Minibinder edits against the HTH-type transcriptional regulator BetI

Target, BetI: MSTSNRYDGPVPEQRYHHGDLRRTLLEAARSSIEVDGVDALSLRQLARDAGVSHAAPGRHFRDKQALLDALAEDGFHRLTAALDEVTRGEVATSEEVRRRFDELAGGYVAFALAQPTLLTLMFGLKHAPDARAELIAAGHASMEVTMRVVDAAQRIGAIGPGDPQRIALTAFATFHGVATLASGGLLDGVPASDLVETASEIFWHGLQPTSP

Starting binder and first template: MKELLKKLLKIIEKKAEEAKKTPSAFNELMVDHADSAVKFIRARFEDADEEGKLSEELGKKLLKFIVNFMKKYLGDSLDPEEKEAYEYAKKLLK

Computed backbone of the complex, before any changes:
Amino acid sequence: MSTSNRYDGPVPEQRYHHGDLRRTLLEAARSSIEVDGVDALSLRQLARDAGVSHAAPGRHFRDKQALLDALAEDGFHRLTAALDEVTRGEVATSEEVRRRFDELAGGYVAFALAQPTLLTLMFGLKHAPDARAELIAAGHASMEVTMRVVDAAQRIGAIGPGDPQRIALTAFATFHGVATLASGGLLDGVPASDLVETASEIFWHGLQPTSP
Amino acid sequence: MKELLKKLLKIIEKKAEEAKKTPSAFNELMVDHADSAVKFIRARFEDADEEGKLSEELGKKLLKFIVNFMKKYLGDSLDPEEKEAYEYAKKLLK
Repeated sequence: MSTSNRYDGPVPEQRYHHGDLRRTLLEAARSSIEVDGVDALSLRQLARDAGVSHAAPGRHFRDKQALLDALAEDGFHRLTAALDEVTRGEVATSEEVRRRFDELAGGYVAFALAQPTLLTLMFGLKHAPDARAELIAAGHASMEVTMRVVDAAQRIGAIGPGDPQRIALTAFATFHGVATLASGGLLDGVPASDLVETASEIFWHGLQPTSP
Repeated sequence: MKELLKKLLKIIEKKAEEAKKTPSAFNELMVDHADSAVKFIRARFEDADEEGKLSEELGKKLLKFIVNFMKKYLGDSLDPEEKEAYEYAKKLLK
């Protein structure tokens, strides 16, 4: 197999060896939909974008829908991995919990604003009547990261009691709403980051234990 | 256009390397997106450049993508020289 690096260097191009091709194709597709839109995405253009033969994508994806399903699932996996990485480990203080909450909120909104087409695809396909079980599970895994933070916060008394799933879904609704309004140009000049900060502060105060 | 795109890609790569040193949800997502974005831009850019035909339309699409990336992820982290390049890129998109 050729190991040439088309970007400014030759070897080591081990990231393009045969086992990584599916990942390379998904990475190219993720950028392609943001630049050209979903309708313009094709397996042939994807091969060009990934620097591989025109036949290579067909070995991994039966058709465009299979590619889009895989892309949506990969999007949830990447979101989950990033959020999970920064929320592992025990927490001991309310300040640590607040910092994790802020990371989840800020990370989600940044992802949504930087990749609005991917986000639309992820939730559009997850909620389709024929959504694949793997995609549904990938979406649930992202929510479970938030639920674990809520549960840990409750265990140490940093936030009040309540159903962790409902708390996590309310946080999602809040920050998804921020991202959606920002993407649509509906914030009347308020920077999205300012709104994230304000929403985080309001949400955090609402989570505080009731004073005895 | 060509040199500006190369310069902005180097800025993104530099910021991604810096972000790897300080784990956070934001930095993890930015690094992951940066790796994909840089590979994509270079593929499209080198493909067109190899044929000697980086069209103004393609160049503006790629520049718009890069500017959006920088706006969403790097805004406050740009030093004065990097910010000058970013602001120049925004002017070209007007």

Every structure and binding outcome here is computed, and none is measured.

1. Q: Binder D47, in helix 2, only grazes target R48. What does D47Q do? A: It is predicted to improve binding and joins the template. Q47 hydrogen-bonds to target Q45 and D49 and rests against R48, which also gains a salt bridge to binder E51. A longer, neutral side chain probably approaches the acidic D49 more easily.

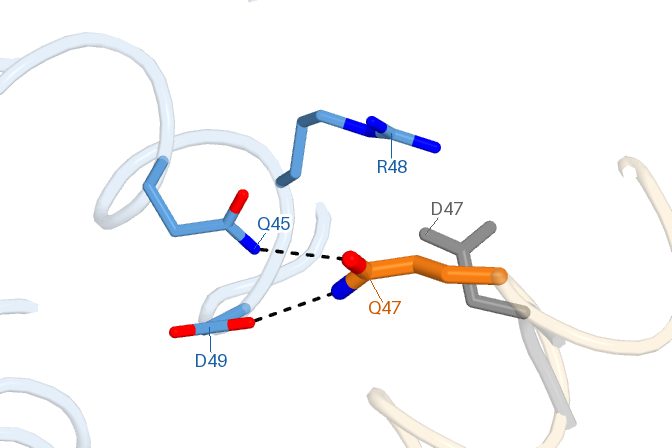
D47Q beside target Q45, R48 and D49, with the old side chain gray, the new one orange and target residues blue. Throughout, dashed lines are the polar contacts of just the one model drawn; the text goes by what most predictions agree on, which may be fewer bonds.

2. Q: Binder A25, in helix 2, sits against target V86 and E103, and its backbone hydrogen-bonds to E103. How does A25K fare? A: It ranks worse and is dropped. K25 gains a salt bridge to target E85 and a hydrogen bond to the A82 backbone, and binder F26 adds contacts. However, binder E28 loses target A82, and binder L29 loses target L79 and F111, suggesting that lysine's bulk disturbs nearby packing.

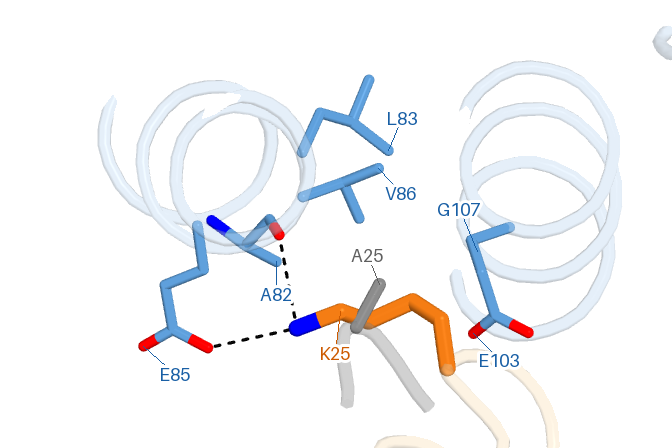
A25K with target A82, L83, E85, V86, E103 and G107.

3. Q: Binder A37, in helix 2, makes faint contact with target S31. What follows from A37H? A: The variant comes out far behind in the prediction, so alanine stays. No reliable binding arrangement emerges, leaving no contacts to interpret. The ring may simply be too large here.

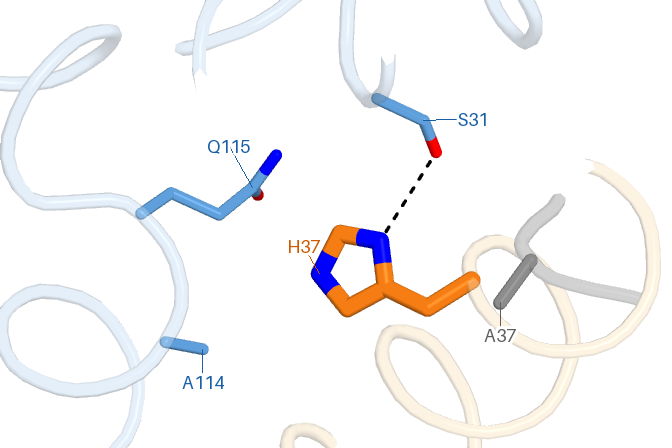
A37H with target S31, A114 and Q115.

4. Q: Binder E50, in helix 2, just brushes target R48. Does E50N matter? A: It is predicted to be neutral and is not kept. N50 has no consistent target partner, so this position seems to contribute little.

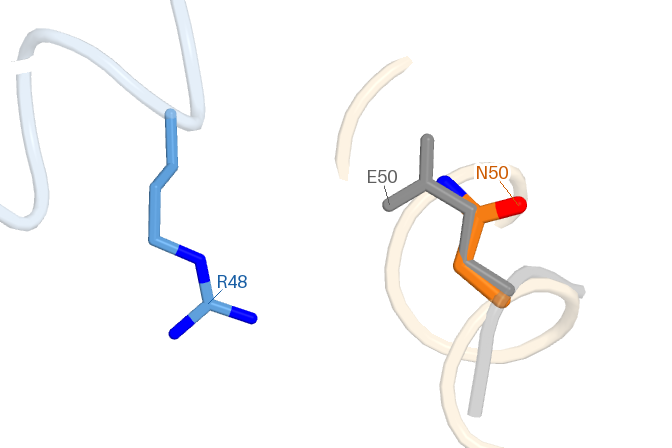
E50N with target R48.

5. Q: Binder E28, in helix 2, lies against target A82 and E85. What is the effect of E28I? A: The design ranks far better and becomes the template. I28 touches the same residues, so the gain likely reflects chemistry: isoleucine offers A82 a nonpolar surface and removes a negative charge beside the acidic E85.

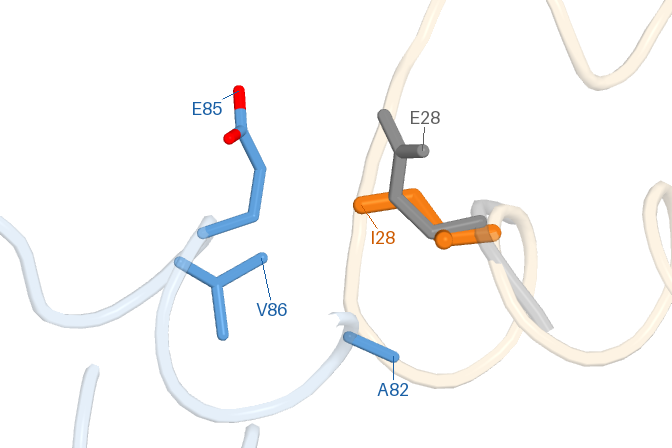
E28I with target A82, E85 and V86.

6. Q: Binder A25 still contacts target V86 and E103. How does A25I compare? A: It is predicted to impair binding, and the template stands. I25 additionally reaches target A82, L83 and L104, but its backbone hydrogen bond to E103 is lost. A larger side chain, even a nonpolar one, may keep the helix from seating well.

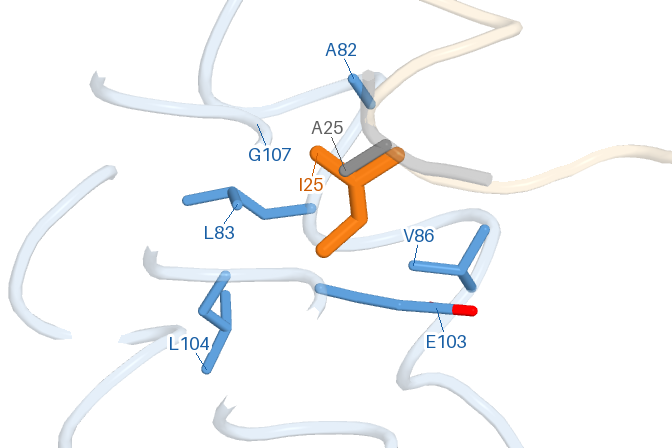
A25I with target A82, L83, V86, E103, L104 and G107.

7. Q: Binder F65, in helix 3, covers target S31, E34 and V35. What happens with F65L? A: It ranks worse, so phenylalanine remains. L65 touches only V35, and although binder K61 now meets V35 too, binder Q47 loses its hydrogen bond to target D49. The broad ring probably spans this stretch of helix better than leucine can.

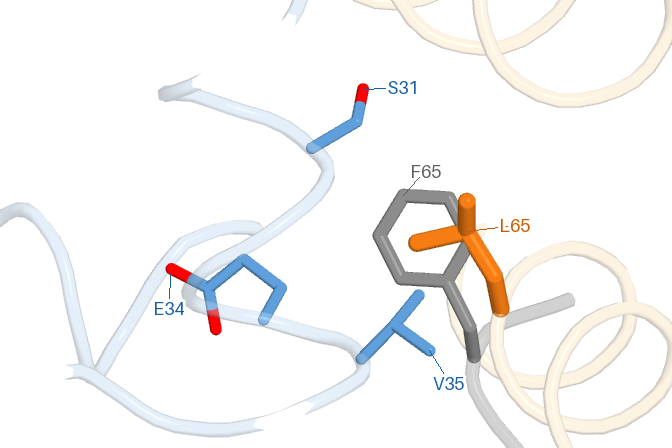
F65L with target S31, E34 and V35.

8. Q: Binder Q47 hydrogen-bonds to target Q45 and D49 and leans on R48. Where does Q47D land? A: Restoring aspartate is predicted to be deleterious, and glutamine stays. D47 holds no lasting target contact, and binder F65 loses target S31. As in round 1, a short acid seems poorly suited to the neighborhood of target D49.

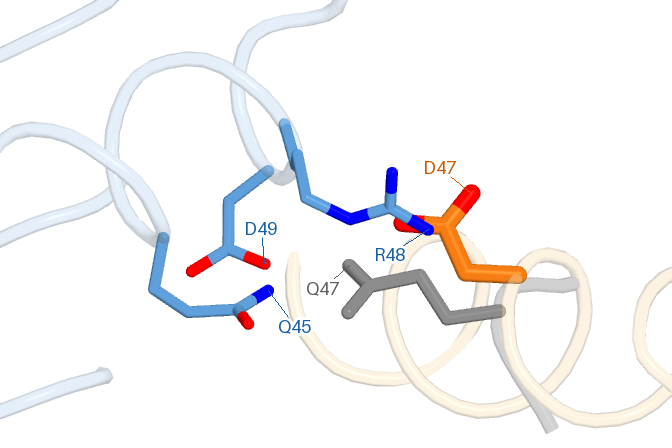
Q47D with target Q45, R48 and D49.

9. Q: Binder D32, in helix 2, forms salt bridges with target R30 and R78, plus a backbone hydrogen bond to R30. What does D32E change? A: It comes out behind in the prediction and is set aside. E32 keeps only the R78 salt bridge, while binder K39 gains one with target E27. With charge unchanged, the extra length probably spoils the geometry for engaging both arginines.

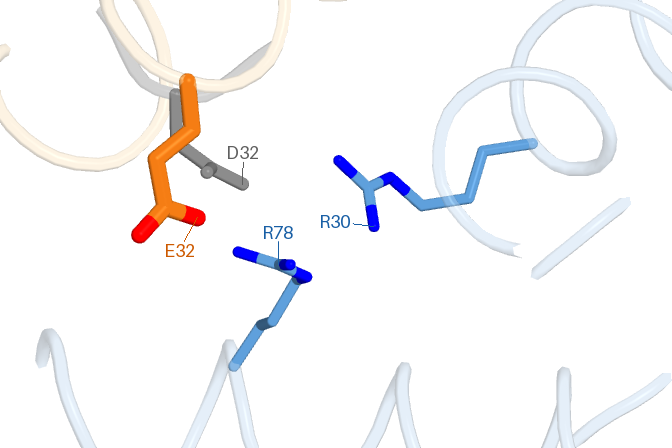
D32E with target R30 and R78.

10. Q: Binder A25 rests on target V86 and E103. How does A25R perform? A: It ranks far worse and is discarded. R25 keeps the backbone hydrogen bond and touches target E103 and G107, but binder I28 loses target A82 and E85, and binder L29 loses target L79. As with lysine and isoleucine, size is the likely problem, despite the acids nearby.

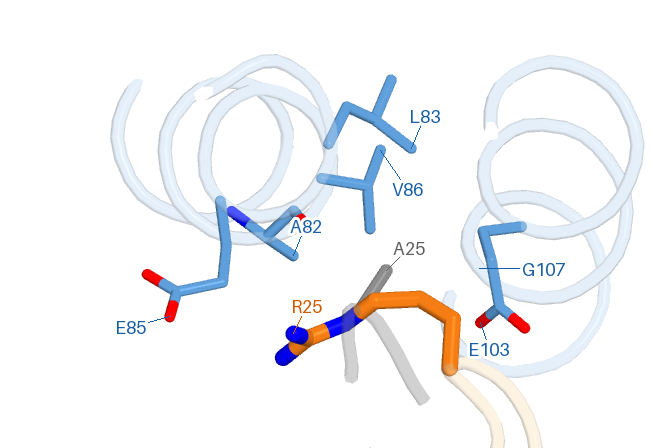
A25R with target A82, L83, E85, V86, E103 and G107.

11. Q: Binder K72, in helix 3, contacts target L113 and A114. What comes of K72I? A: The edit is predicted to be beneficial and enters the template. I72 keeps both partners and adds target A110, while binder S36 now meets target E27. The nonpolar patch around L113 presumably suits a branched hydrocarbon better than a charged lysine.

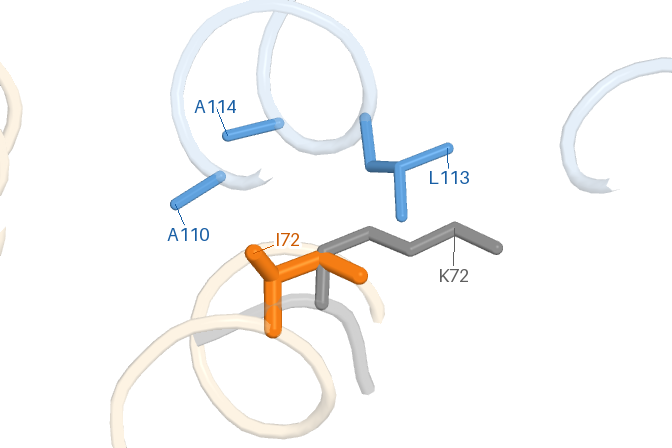
K72I with target A110, L113 and A114.

12. Q: Binder E51, in helix 2, forms a salt bridge with target R48. What does E51D do? A: The ranking hardly moves, and glutamate is retained. D51 makes the same bridge, suggesting that either acid can reach the flexible arginine.

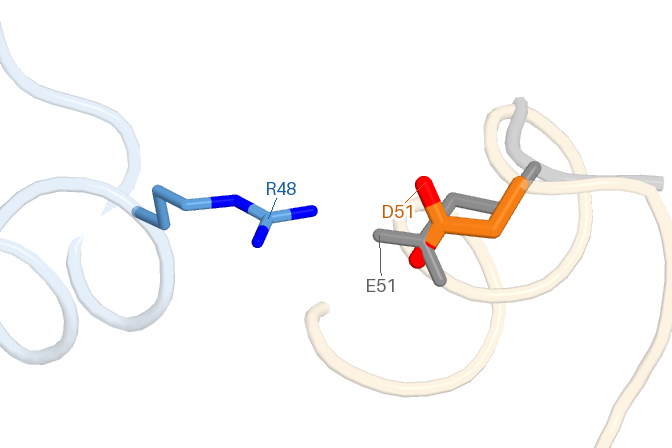
E51D with target R48.

13. Q: Binder S24, in a loop, skims target V86 and E103. How does S24Y fare? A: It comes out about level in the prediction and is not adopted. Y24 lies against E103, but this contact apparently adds little.

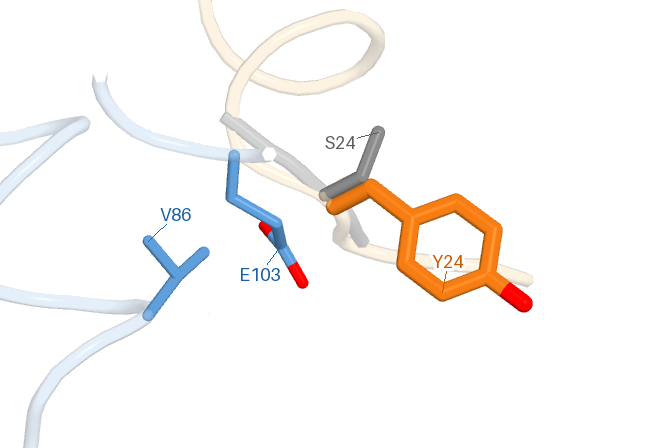
S24Y with target V86 and E103.

14. Q: Binder A43, in helix 2, touches target D49. What is the effect of A43R? A: It is predicted to be neutral, leaving the template unchanged. R43 extends over target D49, A50 and G51 without forming a salt bridge, which may be why the wider contact brings no gain.

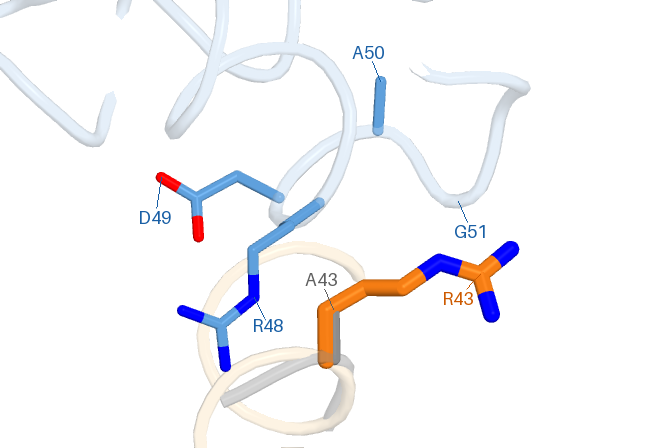
A43R with target R48, D49, A50 and G51.

15. Q: Binder S24 remains only loosely in touch with target V86 and E103. What happens with S24R? A: It ranks about the same, so serine stays. R24 lies along E103 and forms a salt bridge with it. The cost of shedding water and ordering a flexible side chain may offset the attraction.

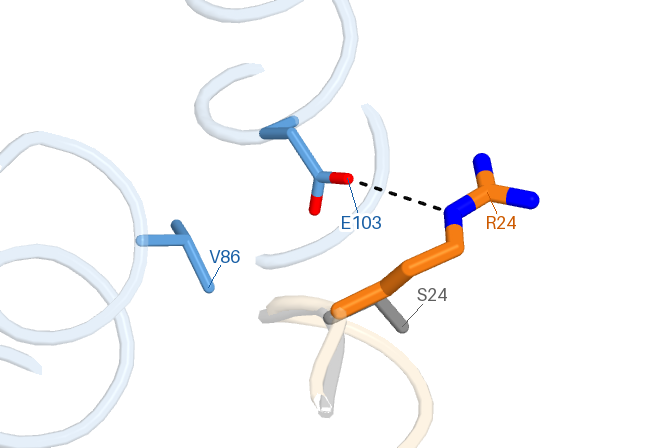
S24R with target V86 and E103.

The best design carries E28I/D47Q/K72I, ranks far better than the start and has a confidently predicted interface.

Final binder: MKELLKKLLKIIEKKAEEAKKTPSAFNILMVDHADSAVKFIRARFEQADEEGKLSEELGKKLLKFIVNFMKIYLGDSLDPEEKEAYEYAKKLLK

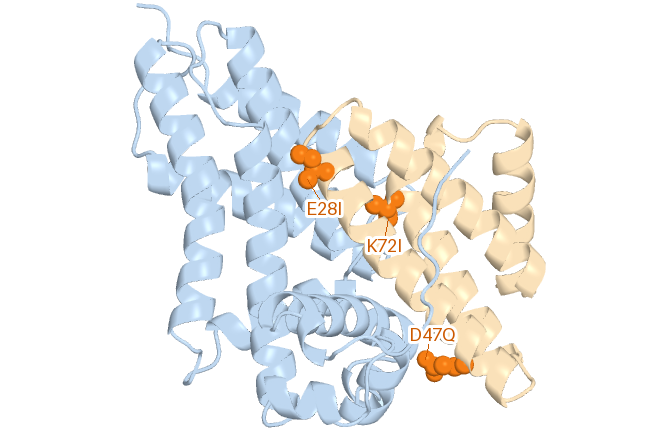
The whole final complex, with the target pale blue, the binder pale orange and the E28I/D47Q/K72I side chains as orange spheres.

The predictions favor a binder that meets BetI through helices 2 and 3, with nonpolar side chains on the target's nonpolar patches. Binder I28, which brings the largest gain, sits on target A82 beside E85, and binder I72 covers target A110, L113 and A114. Binder position 65 prefers an aromatic ring to leucine over target S31, E34 and V35. Binder L29 and F40 also pack broadly, and binder R44 pairs with target D36 and D49, though no round tests these positions.

Among polar residues, the predictions favor a short acid at binder 32 for target R30 and R78, and a neutral amide at binder 47 for target Q45 and D49. Either acid serves at binder 51. They argue against the acids tried at binder 28 and 47, a longer acid at 32, and enlarging the alanines at 25 and 37. Extra contacts from binder 24 or 43 bring no predicted advantage.